# Substitutions at a nanobody interface with the thioesterase THEM4

The target is acyl-coenzyme A thioesterase THEM4 from unclassified Candidatus Omnitrophota: MAELELADDKMCFGCGRENPAGLKLSFDLDREAGTLTTRWTPAKIHQGYREITHGGMLGLVLDELMGNLLWLTGRPAVTAEMTVRFLKPLRVGETVTCQARVERERGRVFWVRSKAVGSAGIVAEAEARCVHIKEKKE

The starting binder is a nanobody (VHH): QVKLEESGGGLVQAGGSLRLSCAASGRTFSFASMGWFRQTPGKERELVAAIEVETGNTHYADSVKGRFTISRDNAKSTVYLQMNSLKPEDTAVYYCAAFSIKDMKEYWGPGTQVTVSS

This is the structural model for those sequences.
Amino acid sequence: MAELELADDKMCFGCGRENPAGLKLSFDLDREAGTLTTRWTPAKIHQGYREITHGGMLGLVLDELMGNLLWLTGRPAVTAEMTVRFLKPLRVGETVTCQARVERERGRVFWVRSKAVGSAGIVAEAEARCVHIKEKKE
Amino acid sequence: QVKLEESGGGLVQAGGSLRLSCAASGRTFSFASMGWFRQTPGKERELVAAIEVETGNTHYADSVKGRFTISRDNAKSTVYLQMNSLKPEDTAVYYCAAFSIKDMKEYWGPGTQVTVSS
Repeated sequence: MAELELADDKMCFGCGRENPAGLKLSFDLDREAGTLTTRWTPAKIHQGYREITHGGMLGLVLDELMGNLLWLTGRPAVTAEMTVRFLKPLRVGETVTCQARVERERGRVFWVRSKAVGSAGIVAEAEARCVHIKEKKE
Repeated sequence: QVKLEESGGGLVQAGGSLRLSCAASGRTFSFASMGWFRQTPGKERELVAAIEVETGNTHYADSVKGRFTISRDNAKSTVYLQMNSLKPEDTAVYYCAAFSIKDMKEYWGPGTQVTVSS
């Protein structure tokens, strides 16, 4: 495979500021704790069954968060594998707070874990195996 | 360390009211949400009411909508549950819970008994 290089053009569906259909997630990086946090409130358009957030949307938010943790800490990478466990339903209009942390790092591989906390406790957990990819400069 | 302590439980006649309080003490963290759960013997703990700290949005179990109201005093890290029009089926141990953003942990109080007589 030709060498892949990562570039941000502000059109990411998760956080891209110039994506008119995007979620426009913003992130709070705590460098001392090694965590990245985001908050997301699903709208009606993000539902699966009536008034229940589509699980895939929550999965997307967690993947975006874990990838951004790596990106913002100088570890550009792509997700090679992700597991999401859905523990409680997330309702439309219910704000979820999500936090991610790097669990392990070996060579070019990062294991990242995240959780999503809603009003009734932890609604989902995810873990991802991510692989370093060179960032494209300019 | 965070500690939660409930108060305000007790015995009440059907149709009556109680107000539960839950105070958080110790080293406080930014909580994502706080709420009340209840449990009867032999059953799983169930959500009664919850409040999202950042937005103030509230969530209620169907069985208590219109009768119970959750509220929060941010300055004192205290959450309240006003329980009106109580029914015998509301009899349970009521637990306060808080869900932390920073350490991604659930904190629970020891519980307070609420008994509603017919």

The site combines strands and loops. The target's strands contribute Arg39, Val96 through Gln99, Lys115, Val117, Gly118 and Ile122. Its loops supply Lys88, Arg91, Gly93 through Thr95, and a run of small residues, Ser119, Ala120 and Gly121. Numbering is sequential along each chain and follows no antibody scheme.

All structures and outcomes here are computed, and none has been checked by experiment. Each round is compared with the parent sequence, meaning the best design so far.

## Round 1: F99L

F99L scores far below the parent sequence. In the binder's CDR3, Phe99 lies against target Val117, Ala120 and Gly121, whereas the leucine variant cannot be placed reliably. Leucine is also hydrophobic, so in this background the patch may depend on the ring's shape or reach.

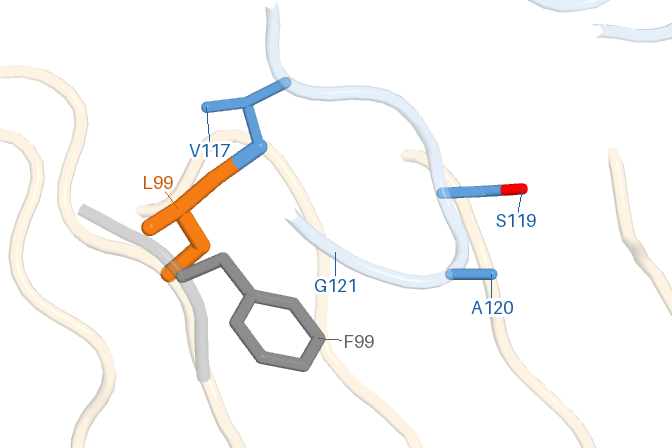
F99L beside target Val117, Ser119, Ala120 and Gly121, with the old side chain gray, the new one orange and target residues blue. Each close-up shows one of several predicted models, with close polar atoms joined by dashes; only those that persist from model to model count as bonds in the text.

## Round 2: A32L/M104Q

A32L/M104Q is a much poorer predicted binder. Binder Ala32 only grazes target Thr97 and Val117, while binder Met104 rests against target Gln99 and Lys115. The variant gives no dependable complex. Leucine may fit badly, or glutamine may sacrifice nonpolar packing, but the effects cannot be separated.

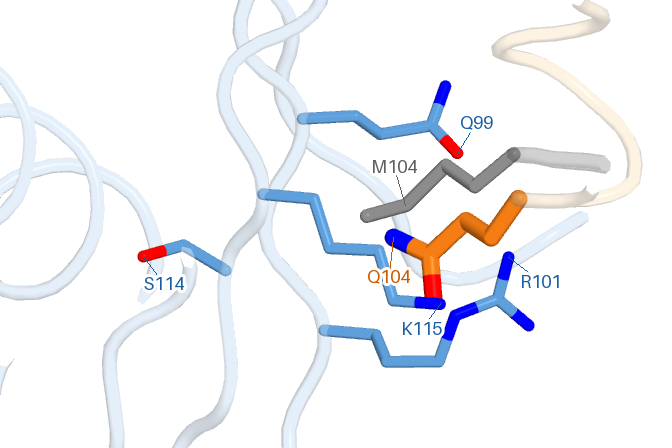
M104Q near target Gln99, Arg101, Ser114 and Lys115.

## Round 3: E54L/T55V/N57K

With E54L/T55V/N57K, the design falls far below the parent sequence. In CDR2, Glu54 leans on target Arg39, and the binder's Thr55 and Asn57 make only glancing contacts. Removing an acid and adding a lysine near that arginine could be electrostatically unfavorable, though there is no reliable pose to check.

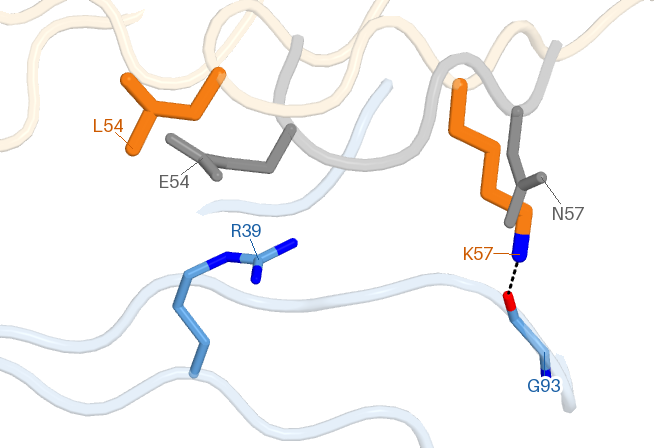
N57K and E54L with target Arg39 and Gly93.

## Round 4: F99Y/I101K/M104S

F99Y/I101K/M104S makes a far poorer predicted binder, with no convincing placement. Binder Ile101 originally touches target Thr97 and hydrogen-bonds through its backbone to target Gln99. All the replacements add polarity to CDR3, which plausibly disturbs its packing across the target's strands.

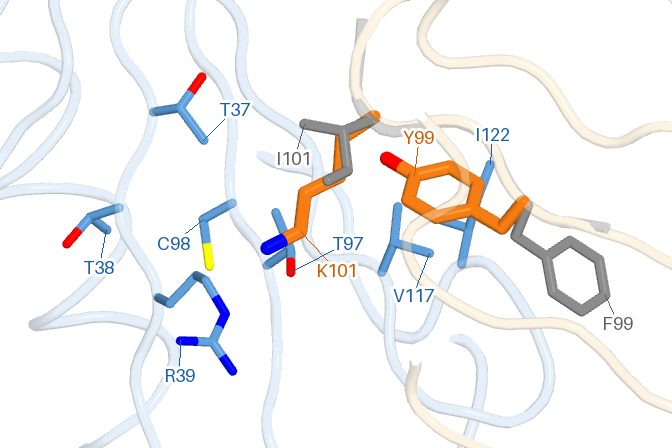
I101K and F99Y, laid onto the earlier design's pose, near target Arg39, Thr97, Val117 and Ile122.

## Round 5: E52Y/H59K/F99L

E52Y/H59K/F99L scores far below the parent sequence. Binder Glu52 and His59 originally hydrogen-bond to target Thr95 and Arg91, respectively, and the new contacts cannot be modelled confidently. Because F99L alone causes a large drop, this says little about the other substitutions.

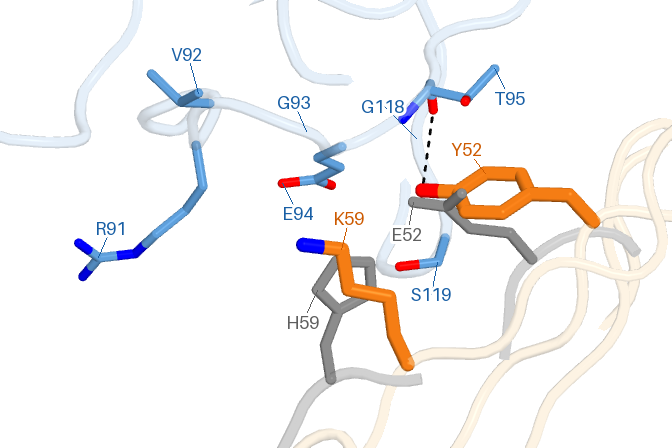
E52Y and H59K near target Arg91, Glu94, Thr95 and Ser119.

## Round 6: S33N/E54D/T55I

S33N/E54D/T55I is a poorer predicted binder, and its pose is uncertain. Ser33 in CDR1 hydrogen-bonds to the target backbone at Gly118 and Ser119. Asparagine may crowd this close approach, although the shorter acid and bulkier isoleucine near target Arg39 could also contribute.

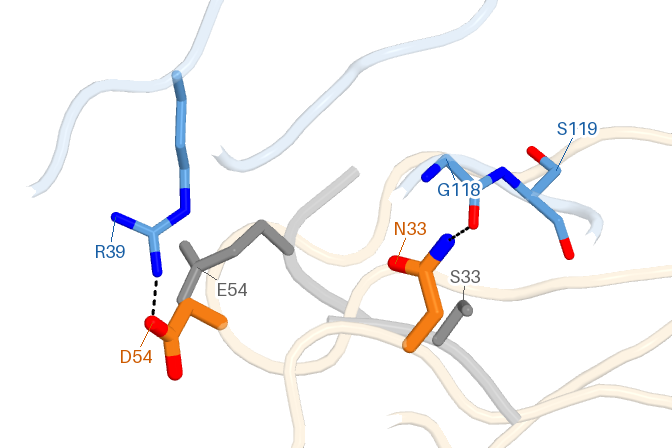
S33N and E54D with target Arg39, Gly118 and Ser119.

## Round 7: E52S

E52S alone drops the design far below the parent sequence. Binder Glu52 both hydrogen-bonds to and lies against target Thr95, while the serine variant has no trustworthy pose. Serine can form hydrogen bonds too, but probably lacks the reach to replace the carboxylate.

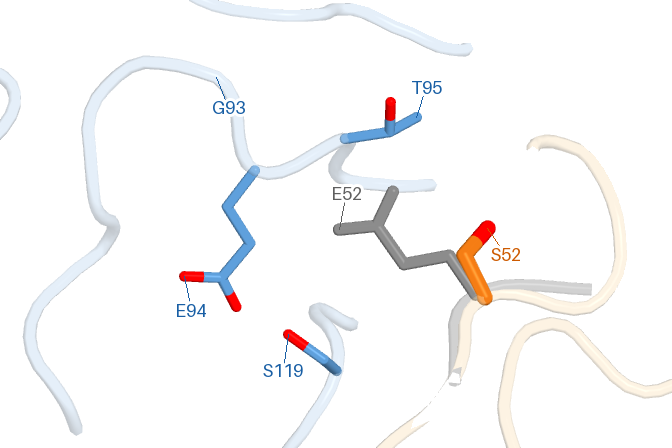
E52S, laid onto the earlier design's pose, near target Gly93, Glu94, Thr95 and Ser119.

## Round 8: A50P/H59R/K102S

A50P/H59R/K102S scores above the parent sequence and replaces it. In CDR2, Arg59 gives up histidine's hydrogen bond to target Arg91 but gains a salt bridge to target Glu94 and a hydrogen bond to target Ser119. These may outweigh the cost of lying against the like-charged target Arg91.

Binder Pro50 meets target Ser119 as alanine did, and binder Ser102 stays peripheral. Elsewhere, binder Glu106 gains packing against target Ile122, while binder Glu52 loses its packing against target Thr95. The arginine is a plausible explanation, but it is not isolated.

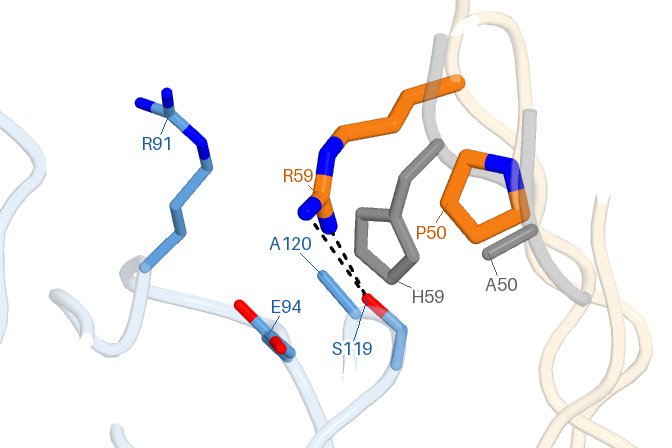
H59R and A50P beside target Arg91, Glu94, Ser119 and Ala120.

## Round 9: M104W

M104W scores about level with the parent sequence, so methionine stays. Binder Met104 covers target Gln99 and Lys115 through Val117. Tryptophan hydrogen-bonds to target Gln99 and spreads toward target Arg101, Arg113 and Ser114. Meanwhile, binder Ile101 packs more widely but loses its backbone hydrogen bond, so gains and losses may cancel.

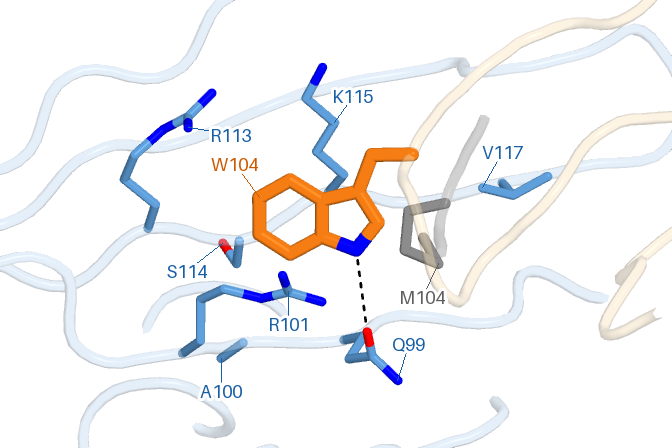
M104W among target Gln99, Arg101, Arg113, Ser114 and Lys115.

## Round 10: P50D

P50D gives a much poorer predicted binder. Pro50 in CDR2 sits against target Ser119, and the aspartate variant cannot be positioned with confidence. Alanine and proline both fit here, suggesting a small space where a charge is costly to bury.

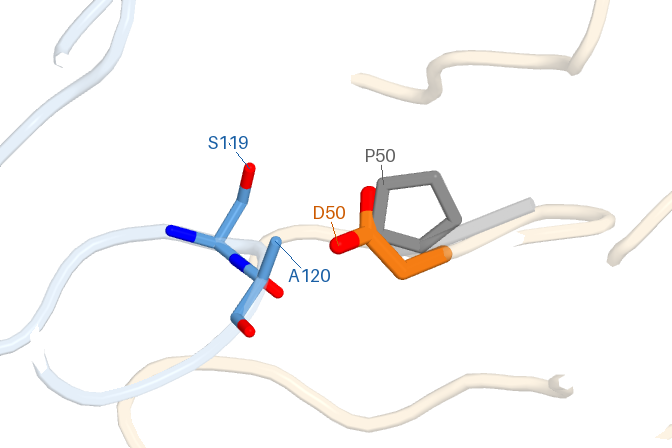
P50D, laid onto the earlier design's pose, beside target Ser119 and Ala120.

## Round 11: E106V

E106V lands far below the parent sequence. Glu106 in CDR3 forms a salt bridge with target Lys88 and a hydrogen bond to the backbone of target Ile122. Valine's side chain can make neither, which probably explains why no reliable complex emerges.

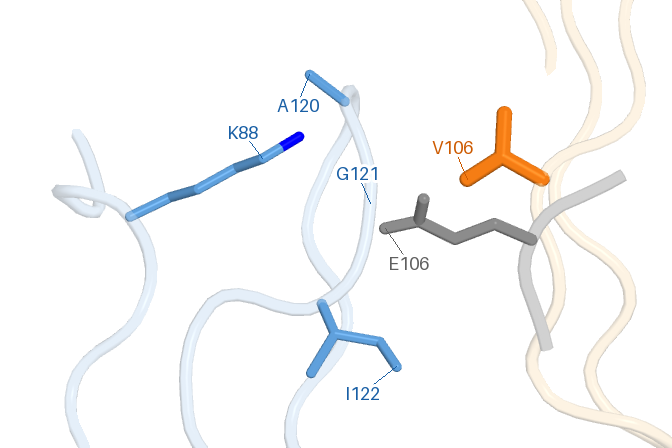
E106V near target Lys88, Ala120, Gly121 and Ile122.

## Round 12: R59H/I101V

R59H/I101V is a poorer predicted binder. Binder His59 merely brushes target Arg91 and Ser119, losing arginine's salt bridge and hydrogen bond. Binder Val101 contacts target Thr97 and Gln99 but lacks the backbone hydrogen bond to the latter. Either substitution could account for the decline.

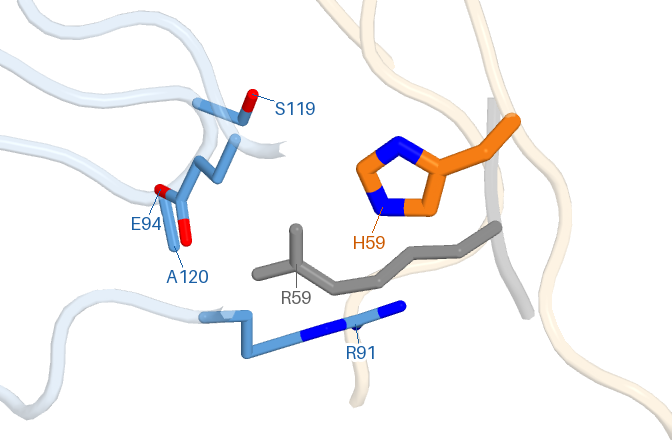
R59H with target Arg91, Glu94, Ser119 and Ala120.

## Round 13: A32H/F99V

A32H/F99V is a better predicted binder and becomes the parent sequence. Where binder Ala32 touched only target Val117, histidine lies across target Thr95, Val96, Val117 and Gly118. It also hydrogen-bonds to target Thr97 and the backbone of target Thr95, as suits a polar ring on a mixed surface.

Binder Val99 contacts target Val117 and Gly121, whereas phenylalanine covered target Ser119 through Gly121. Binder Ser33 loses its hydrogen bond to target Gly118, and binder Ile101 its bond to target Gln99. Given the F99L result, histidine may make the phenyl ring dispensable, though neither substitution is tested alone.

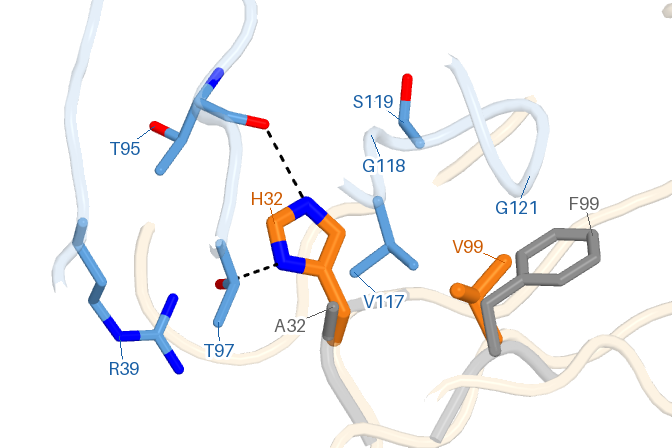
A32H and F99V near target Thr95, Thr97, Val117, Gly118 and Gly121.

## Round 14: E52Q/R59Y/E106Y

E52Q/R59Y/E106Y scores far below the parent sequence, leaving no credible pose. It removes the binder charges that pair with target Glu94 and Lys88, and neutralizes the partner of target Thr95. Losing these polar anchors together is the likely cause.

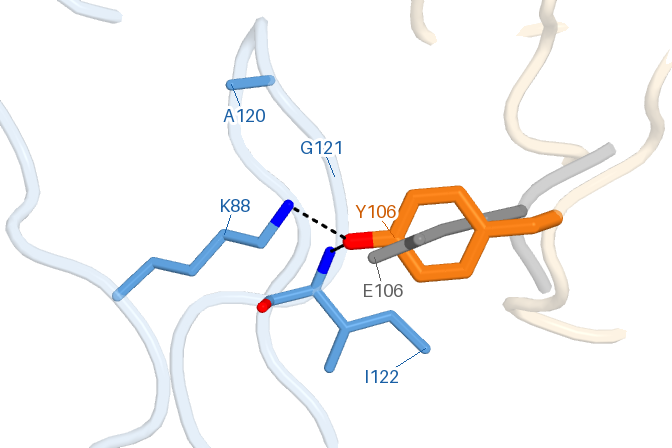
E106Y beside target Lys88, Ala120, Gly121 and Ile122.

## Round 15: V99A

V99A leaves the prediction essentially unchanged, and valine is kept. Alanine only skims target Val117 and Gly121, and binder Glu52 loses a hydrogen bond to target Thr95. However, binder His32, Ser33 and Met104 gain hydrogen bonds to the target backbone. With His32 present, bulk at binder position 99 seems to matter little.

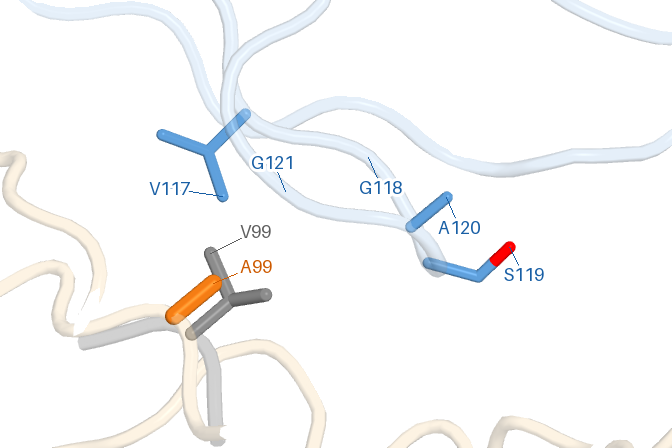
V99A alongside target Val117 through Gly121.

## Round 16: S33A/R59H/I101T

S33A/R59H/I101T roughly ties with the parent sequence and is not carried forward. Binder Ala33 touches target Ser119 without serine's hydrogen bond, and binder Thr101 preserves contact with target Thr97. Binder His59 rests on target Arg91 but lacks arginine's salt bridge and hydrogen bond. Added contacts from binder His32 may compensate.

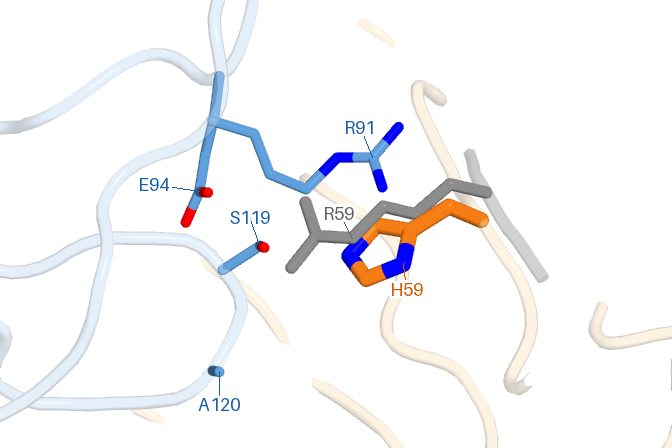
R59H near target Arg91, Glu94, Ser119 and Ala120.

## Round 17: S33A

By itself, S33A scores above the parent sequence and is adopted. Alanine gives up the hydrogen bond to the backbone of target Ser119 but stays against that residue, while binder His32 gains packing against target Thr97. Removing the hydroxyl may let CDR1 settle more snugly. This also suggests that R59H/I101T cancels the benefit in the previous round.

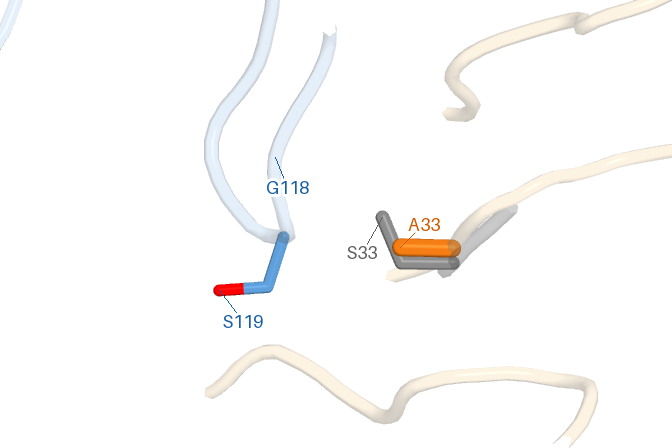
S33A beside target Gly118 and Ser119.

## Round 18: A33D

A33D is a far poorer predicted binder. Binder Ala33 fits against target Ser119, while the aspartate variant has no dependable placement. A larger, charged group so near the target backbone probably brings crowding and a desolvation cost.

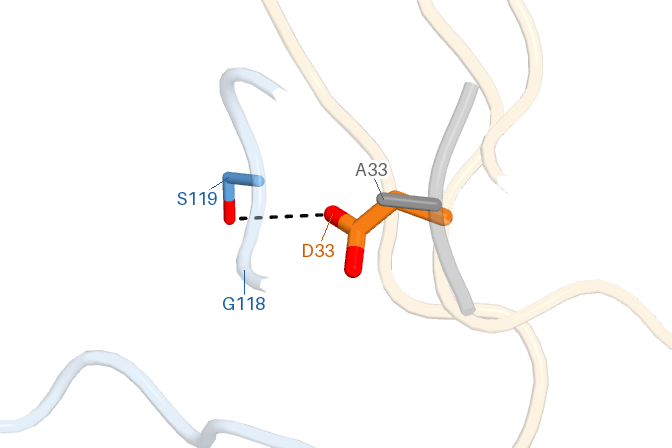
A33D beside target Gly118 and Ser119.

## The resulting design and what THEM4 favors

The best design comes from round 17 and carries A32H/S33A/A50P/H59R/F99V/K102S. It scores far above the starting nanobody, and its interface is predicted with confidence.

Its sequence is: QVKLEESGGGLVQAGGSLRLSCAASGRTFSFHAMGWFRQTPGKERELVAPIEVETGNTRYADSVKGRFTISRDNAKSTVYLQMNSLKPEDTAVYYCAAVSISDMKEYWGPGTQVTVSS

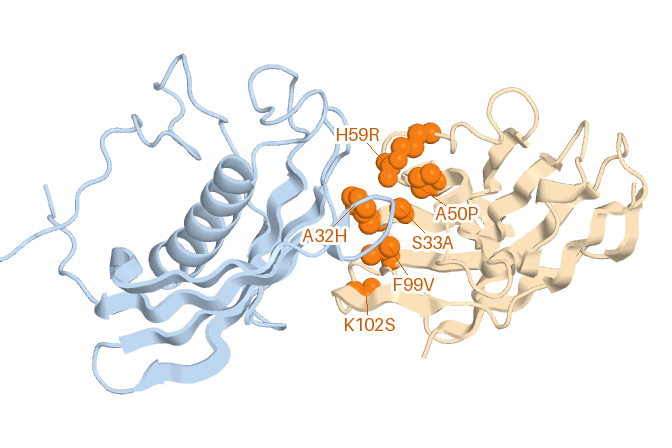
The whole final complex, with the target pale blue, the binder pale orange and side chains that differ from the start as orange spheres.

The predictions favor compact, uncharged binder residues against target Ser119: alanine at position 33, and proline or alanine at 50. The binder's framework residues Phe37 and Leu47 cover target Ala120, while binder His32 combines packing and hydrogen bonds around target Thr95, Thr97 and Val117. With that histidine present, valine or alanine suffices at binder position 99. Binder Ile101 and Met104 cover the neighboring strands, and tryptophan at 104 brings no clear gain.

Around this core, the predictions favor long, charged side chains: binder Glu52 for target Thr95, binder Glu106 for target Lys88 and the Ile122 backbone, and probably binder Arg59 for target Glu94 and Ser119. They disfavor aspartate at binder positions 33 and 50, short neutral replacements for either anchoring glutamate, and making the CDR3 packing residues polar all at once.